User: The target is a beta-lactamase hydrolase-family protein from Alteromonadales: MRWFSFAAALTLMPMAHAALPDMTPVQDIRAFQTVSPSLLTAGLPMPADFARLHQAGVEVVINLMPDSSNKAYSNEAELVTDAGMVYVAIPVDWQNPTTDDVDAFFNVMSRYQDKTVLVHCLANFRASAFVYLYQWAQAEQGDKPEMAAVMAPWGDLEQSLKEYPQWAALIEKVKAQRGQ

My starting binder is a nanobody, numbered sequentially along the chain: QVQLVESGGGPVEAGGSLRLSCAASGRTSGAYYMAWFRQAPGKEREFLSVLSGKGRLLSIADSVKGRFTMSRDPAKITVYLQMNGLKPEDTAVYYCAASFVYIATGEITAEDFDDWGQGTQVTVSS

The two are predicted to dock like this:
């Protein structure tokens, strides 16, 4: 007499989650980068890209380009809001980025912390740096983000930060003020 | 932080005109978004108009479109509100406001601005 014990297979039903955003339609935006499922950085989108960003699940667009940039759209606020997203402008001077700019950015990020956010500038230098500083300030000591990964648009960071010492100085100053 | 001082308010007859000024000082960085609001007795502050740092019109409230014109002196951080065709319902305290951040959600509110002037009274008589 052989007794076969039927082990009850526990079917692990996957918990129903909202589908992760599919960024395939917007991957060709200049220097596009997925930092997390809800946090994206890029260079300047084309006007038609804003509708695609919303369709991909983006809810908030933060533009760090100064008003004086000849590449800036005069109607970006309308392009973004007509697509069904929130538009935020925080003009950051490339030559003189400030801790006030970073503080304003952190306040906006906190306000929209439950939203899918795109942060953009012209080439994703300002955007990736500001997002790096935000994630660094939010993270516990053992979970600090990798600078080279988040700031990948900068290429060789050691060389780039030597070339742009005002950005190296900003990063040091923010880390000193926000350090745990 | 920006210090803001409004001027040019006062009594005016219905159909008349006034020009308000807002002088800014203490600016330390980048462009400021500058706006006009007003507050009628017993009401919340109402958004009127906002300019970018270069003086570009970003938004104007429908209630004043065609009667009010906002402008900026590009050489100074001074904004103006030209008010034409004034009505008794335009009676309010008029406020200048400034922020480093511009947020467009389809509704611009007082909470979107960090720095405020003391206000200037406009009283429109019938």
């Amino acid at each position: 007499m052989r007794w076969f014990s039927f082990a009850a297979a526990l079917t692990l039903m996957p918990m129903a989650h909202a589908a992760l955003p599919d960024m395939t339609p917007v991957q060709d935006i200049r220097a596009f980068q997925t930092v997390s499922p809800s946090l994206l950085t890029a260079g300047l989108p084309m006007p038609a890209d804003f509708a695609r960003l919303h369709q991909a699940g983006v809810e908030v667009v933060i533009n760090l380009m100064p008003d004086s940039s000849n590449k800036a759209y005069s109607n970006e606020a309308e392009l973004v809001t007509d697509a069904g997203m929130v538009y935020v402008a925080i003009p950051v001077d490339w030559q003189n980025p400030t801790t006030d700019d970073v503080d304003a950015f952190f306040n906006v990020m906190s306000r929209y912390q439950d939203k899918t956010v795109l942060v953009h500038c012209l080439a994703n230098f300002r955007a990736s740096a500001f997002v790096y500083l935000y994630q660094w300030a939010q993270a516990e000591q053992g979970d600090k983000p990798e600078m080279a990964a988040v700031m990948a648009p900068w290429g060789d960071l050691e060389q780039s930060l030597k070339e742009y010492p005002q950005w190296a100085a900003l990063i040091e100053k923010v880390k000193a003020q926000r350090g745990q | 932080q920006v210090q803001l001082v409004e001027s040019g308010g006062g009594p005016v007859e219905a159909g008349g005109s006034l020009r308000l000024s807002c002088a800014a000082s203490g600016r330390t960085s980048g462009a400021y978004y500058m706006a006009w609001f007003r507050q009628a007795p017993g009401k919340e502050r109402e958004f009127l108009s906002v300019l970018s740092g270069k003086g570009r019109l970003l938004s104007i409230a429908d209630s004043v479109k065609g009667r009010f014109t906002m402008s900026r002196d590009p050489a100074k951080i001074t904004v103006y509100l030209q008010m034409n065709g004034l009505k008794p319902e335009d009676t309010a305290v008029y406020y200048c406001a400034a922020s480093f951040v511009y947020i467009a959600t389809g509704e611009i509110t007082a909470e979107d601005f960090d720095d405020w002037g003391q206000g200037t009274q406009v009283t429109v008589s019938s």

Advisor: All structures and binding effects discussed here are computed, not measured.

User: The binder's Tyr33, in CDR1, rests against the target's Pro91. Does Tyr33→Trp damage the interface?

Advisor: Yes, predicted binding suffers badly. The binder no longer settles into a reliable pose, perhaps because the double ring is too bulky for this spot.

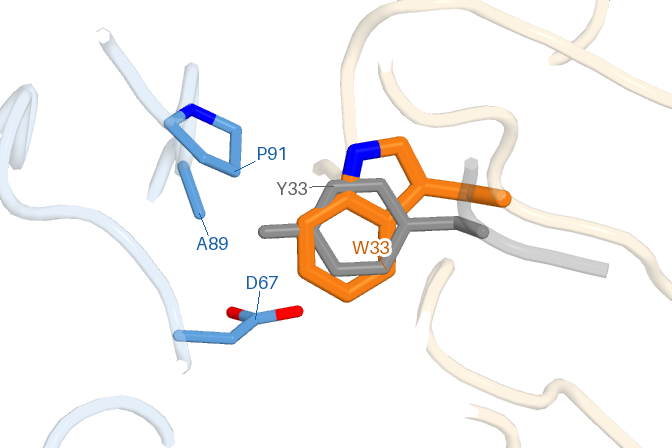
Tyr33→Trp near the target's Asp67, Ala89 and Pro91, with the old side chain gray, the new one orange and target residues blue. These views use one predicted model apiece and draw its polar contacts as dashes; a bond that most other predictions lack is treated as absent in the text.

User: Is Tyr33→Phe, at that same contact with Pro91, worth synthesizing for tighter binding?

Advisor: Yes, it is predicted to bind better and becomes the parent sequence. Phe33 touches the target's Ala89 as well as Pro91. Dropping the hydroxyl probably lets the ring sit more snugly against these nonpolar residues.

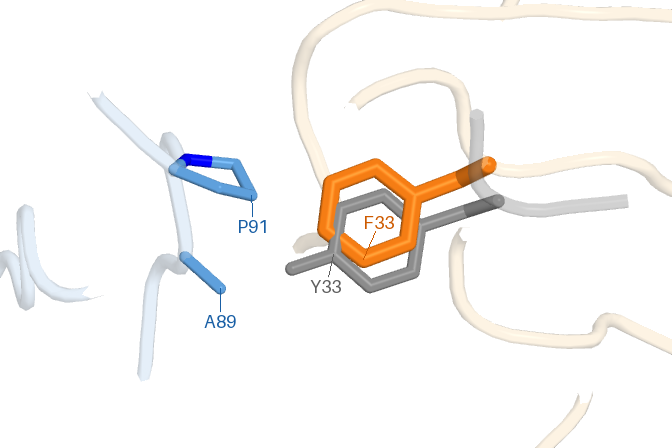
Tyr33→Phe with the target's Ala89 and Pro91.

User: With Phe33 now against Ala89 and Pro91, what's the verdict on Phe33→Val?

Advisor: Unfavorable: much weaker predicted binding. Valine makes no lasting target contact, presumably being too short to reach. The binder's Arg56 gains a salt bridge to the target's Asp67, but that does not compensate.

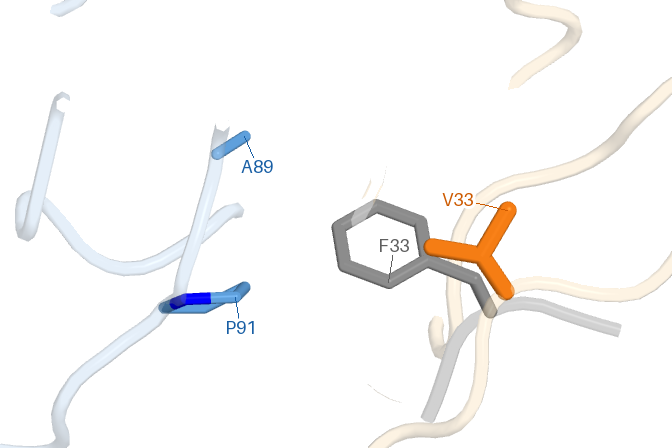
Phe33→Val with the target's Ala89 and Pro91.

User: In CDR3, Ile103 leans on Val88 in a target strand. Is the binder improved by Ile103→Leu?

Advisor: It appears not; predicted binding worsens. Leucine keeps Val88 and adds the target's Tyr112, so lost contacts are not the explanation. Isoleucine's branching near the backbone may better suit an extended chain lying along a strand.

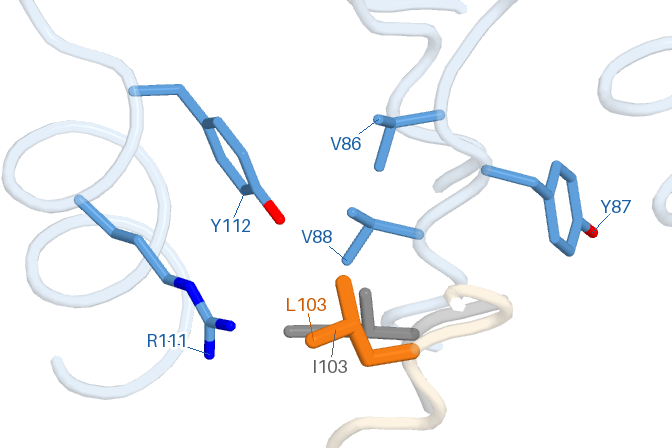
Ile103→Leu among the target's Val86, Tyr87, Val88, Arg111 and Tyr112.

User: Gly53, in CDR2, only grazes the target's Asp67. Would Gly53→Trp harm the interface?

Advisor: Yes, binding likely suffers. Tryptophan finds no stable partner on the target, although the binder's Arg56 forms a salt bridge with Asp67. The loop may need glycine's small size or flexibility.

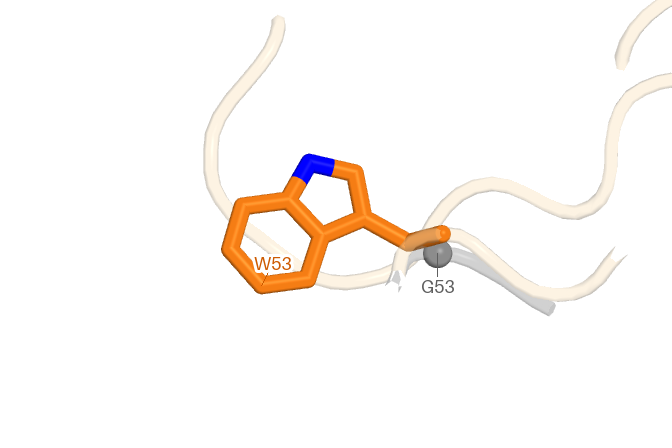
Gly53→Trp, with no target residue near enough to draw.

User: Thr105, in CDR3, lies against the target's Val86. Is Thr105→Gly worth making?

Advisor: Yes, binding is expected to improve, and this design becomes the parent sequence. Gly105 gives up Val86 and merely brushes Thr81 on a target helix, so the contacts don't explain the gain. Possibly the extra backbone freedom helps the preceding residues settle against the strand.

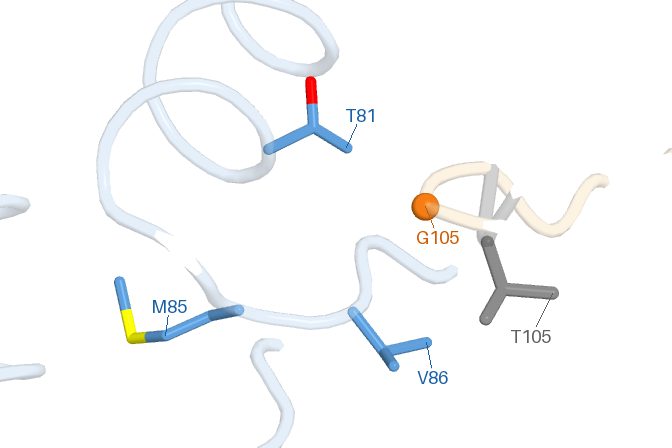
Thr105→Gly near the target's Thr81, Met85 and Val86.

User: The binder's Ala104 touches the target's Tyr87 and shares a backbone hydrogen bond with it. What's the verdict on Ala104→Glu?

Advisor: Unfavorable: weaker predicted binding. Glutamate keeps both interactions and also reaches the target's Thr81. A longer side chain may be cramped between the strand and the helix.

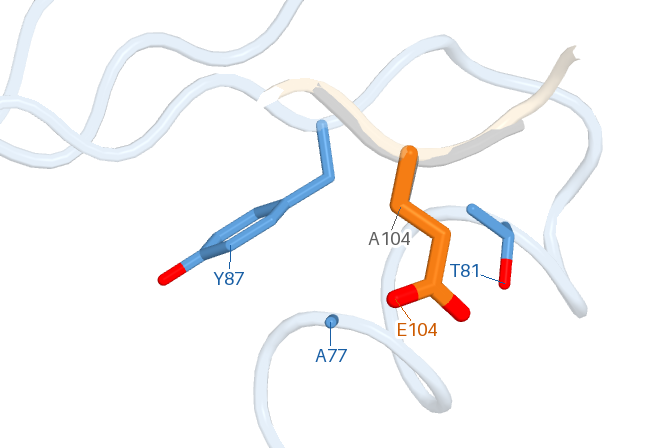
Ala104→Glu with the target's Ala77, Thr81 and Tyr87.

User: Lys54, in CDR2, rests on the target's loop residues Asp67 and Ser68. Does Lys54→Ile improve the binder?

Advisor: It appears not; predicted binding is about the same, so lysine stays. Isoleucine touches the same pair, and the binder's Arg56 gains a salt bridge to Asp67. Lysine's charge seems dispensable here.

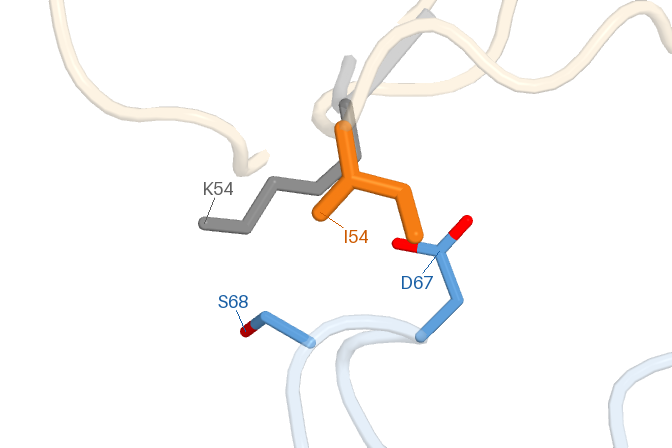
Lys54→Ile beside the target's Asp67 and Ser68.

User: Tyr102, in CDR3, lies against the target's Tyr87 and makes a backbone hydrogen bond with Ala89. Does Tyr102→Asn damage the interface?

Advisor: Yes, predicted binding suffers severely, and no dependable pose emerges. A small polar amide probably cannot replace the broad ring surface that meets Tyr87.

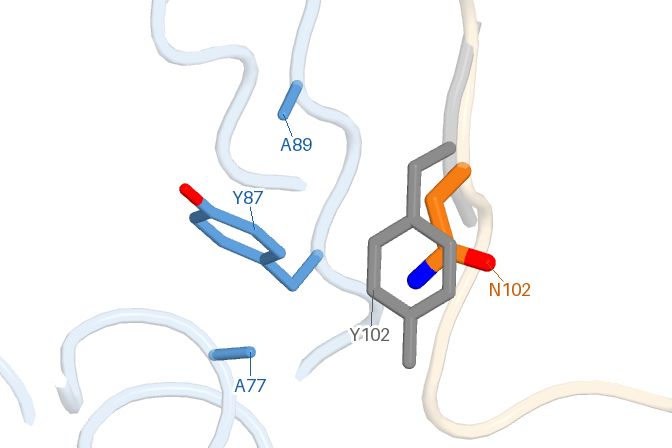
Tyr102→Asn near the target's Ala77, Tyr87 and Ala89.

User: Back at the binder's Phe33, which covers the target's Ala89 and Pro91, is Phe33→Pro worth synthesizing?

Advisor: No, it probably binds far worse. Like valine, proline loses steady contact with the target while the binder's Arg56 picks up its salt bridge to Asp67. Proline likely lacks the reach and may also distort the backbone.

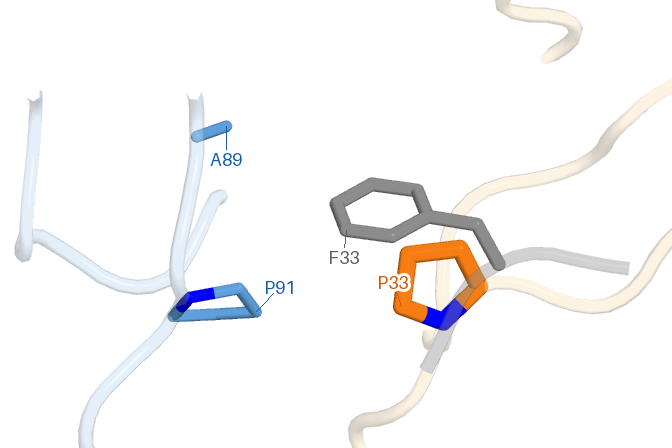
Phe33→Pro with the target's Ala89 and Pro91.

User: What's the verdict on Ala104→Arg, where the binder's alanine touches the target's Tyr87 and bonds to its backbone?

Advisor: Unfavorable: much weaker predicted binding. Arginine keeps the backbone bond, touches the target's Thr81 and forms a salt bridge with Glu78, but loses the packing against Tyr87. Since both charges fare poorly here, size is the likelier problem.

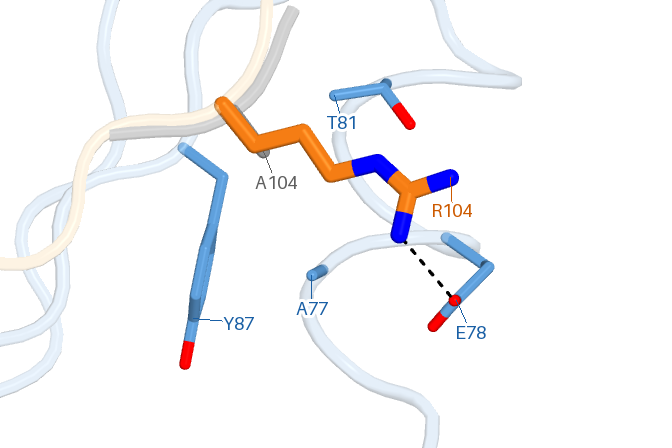
Ala104→Arg among the target's Ala77, Glu78, Thr81 and Tyr87.

User: Is the binder improved by Tyr102→Ser, replacing the residue that meets the target's Tyr87 and bonds to Ala89?

Advisor: It appears not; predicted binding drops sharply. The backbone bond to Ala89 survives, but the Tyr87 contact disappears. This suggests that backbone pairing needs support from the ring.

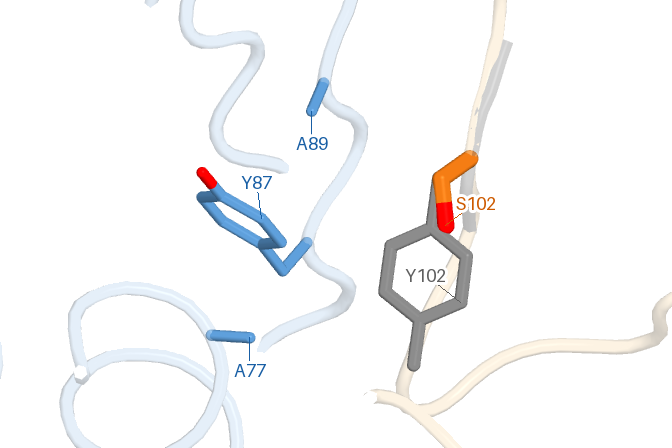
Tyr102→Ser near the target's Ala77, Tyr87 and Ala89.

User: Ser52, in CDR2, hydrogen-bonds to the target's Asp67. Would Ser52→Lys hurt the interface?

Advisor: Yes, binding likely suffers greatly. Lysine forms a salt bridge with Asp67, but the binder's Lys54 loses Asp67 and Ser68, and its Phe33 loses Ala89. The long side chain seems to push its neighbors off the target.

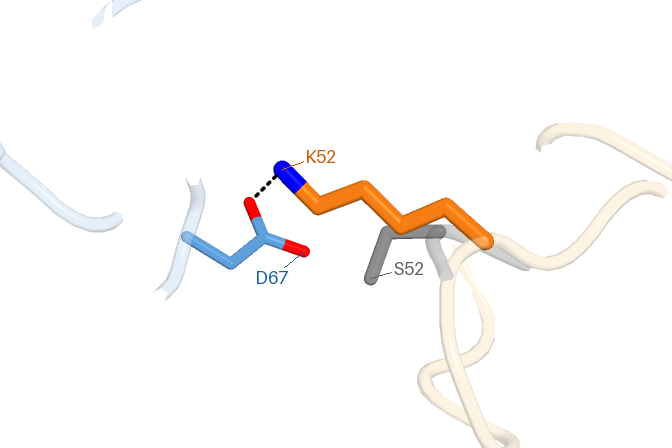
Ser52→Lys beside the target's Asp67.

User: Is Ala104→Ile worth making, given the binder alanine's contact and backbone bond with the target's Tyr87?

Advisor: No, it probably binds much worse. Isoleucine retains both and adds the target's Thr81, while the binder's Ile103 gains contact with Arg111. Acidic, basic and nonpolar replacements all lose to alanine, which points to limited room.

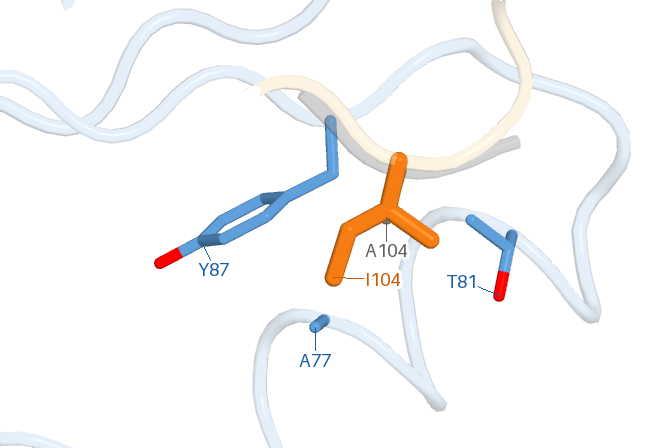
Ala104→Ile with the target's Ala77, Thr81 and Tyr87.

User: Arg27, in CDR1, forms a salt bridge with the target's Asp100. What's the verdict on Arg27→His?

Advisor: Indifferent: no real change in predicted binding, and arginine stays. Histidine makes no consistent target contact, so that salt bridge apparently contributes little.

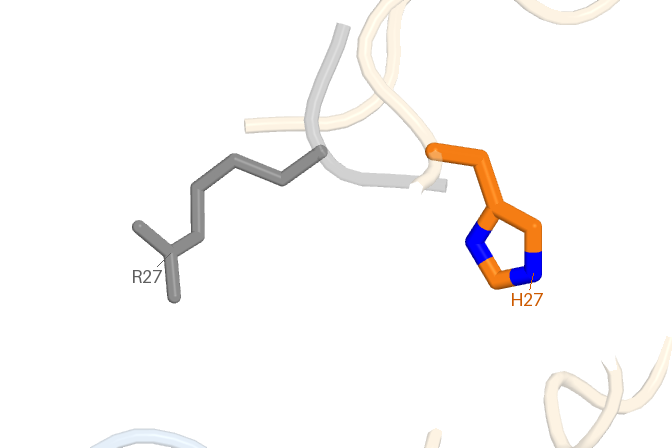
Arg27→His, with the old binder overlaid on the new pose and no target residue close enough to draw.

User: Does Tyr102→Leu improve the binder, at the position that touches the target's Tyr87 and bonds to Ala89?

Advisor: It appears not; predicted binding worsens, though less than with asparagine or serine. Leucine keeps the Ala89 backbone bond but loses Tyr87. Nonpolar bulk may be a partial substitute for the aromatic ring.

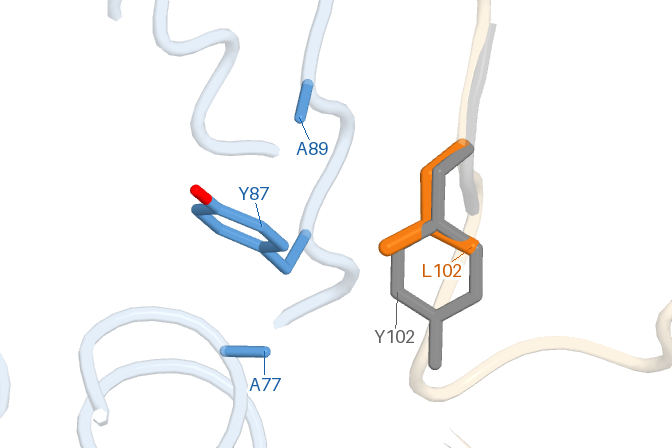
Tyr102→Leu near the target's Ala77, Tyr87 and Ala89.

User: The binder's Ile103 sits against the target's Val88. Does Ile103→Gln damage the interface?

Advisor: Yes, binding likely suffers. Glutamine touches the target's Val86, Val88 and Tyr112, and hydrogen-bonds to Arg111 and Tyr112. As with leucine, added contacts bring no benefit, which again suggests that isoleucine's shape matters.

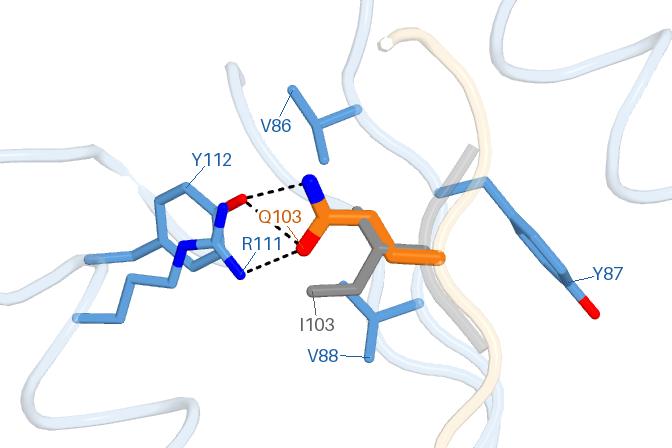
Ile103→Gln among the target's Val86, Tyr87, Val88, Arg111 and Tyr112.

User: The binder's Phe100, in CDR3, rests against Asp100 on a target helix. Is Phe100→Arg worth synthesizing?

Advisor: Yes, it is predicted to bind more tightly and becomes the parent sequence. Arginine keeps the contact with the target's Asp100 and adds a salt bridge to its Asp101. A positive side chain plausibly suits this acidic patch better than a nonpolar ring does.

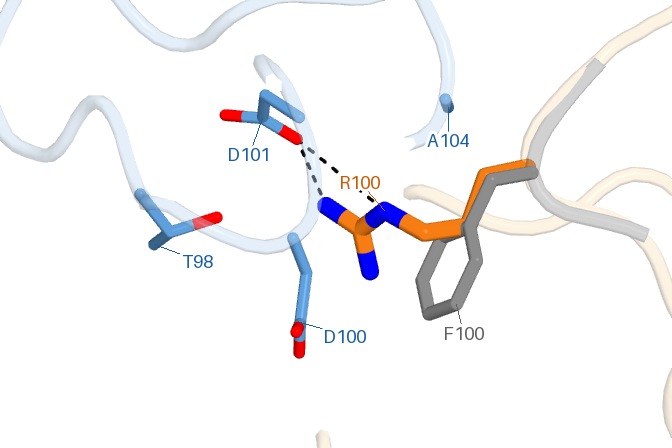
Phe100→Arg near the target's Thr98, Asp100, Asp101 and Ala104.

User: Which design is best overall?

Advisor: The one combining Tyr33→Phe, Thr105→Gly and Phe100→Arg. It has a confidently modelled interface and is predicted to bind far better than the starting nanobody: QVQLVESGGGPVEAGGSLRLSCAASGRTSGAYFMAWFRQAPGKEREFLSVLSGKGRLLSIADSVKGRFTMSRDPAKITVYLQMNGLKPEDTAVYYCAASRVYIAGGEITAEDFDDWGQGTQVTVSS

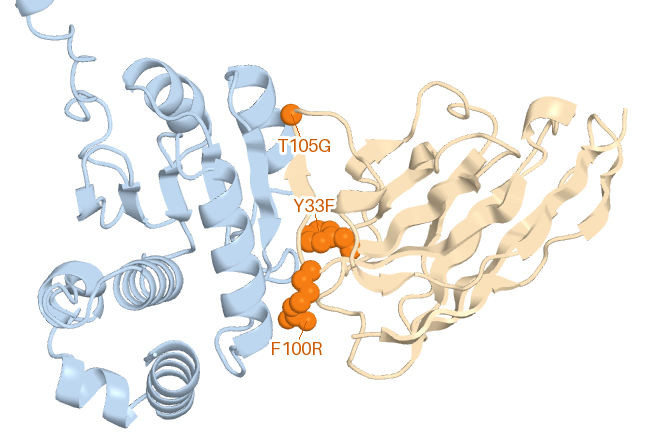
The whole final complex, with the target pale blue, the binder pale orange and the side chains that differ from the start as orange spheres.

User: So what does this target want from a binder?

Advisor: The predictions favor a CDR3 that runs along the target's strand, with backbone hydrogen bonds from binder positions 102 and 104 to Ala89 and Tyr87. That stretch does best with an aromatic tyrosine at 102, isoleucine at 103, a small alanine at 104 and glycine at 105. Arginine is favored at binder position 100, facing the target's acidic Asp100 and Asp101. The binder's Val101 against Ile90 and Val108, and its Asp112 paired with Arg111, also line the interface, though neither is varied here.

Outside CDR3, the predictions favor phenylalanine at binder position 33, covering the target's Ala89 and Pro91, and small residues at 52 and 53 near Asp67. Binder positions 27 and 54 each tolerate the one replacement tried.

They argue against losing the aromatic rings at 33 or 102, enlarging 33 to tryptophan, or adding bulk at 52, 53 or 104. A new salt bridge or hydrogen bond is not enough by itself to improve predicted binding; it seems to help only where the side chain also fits.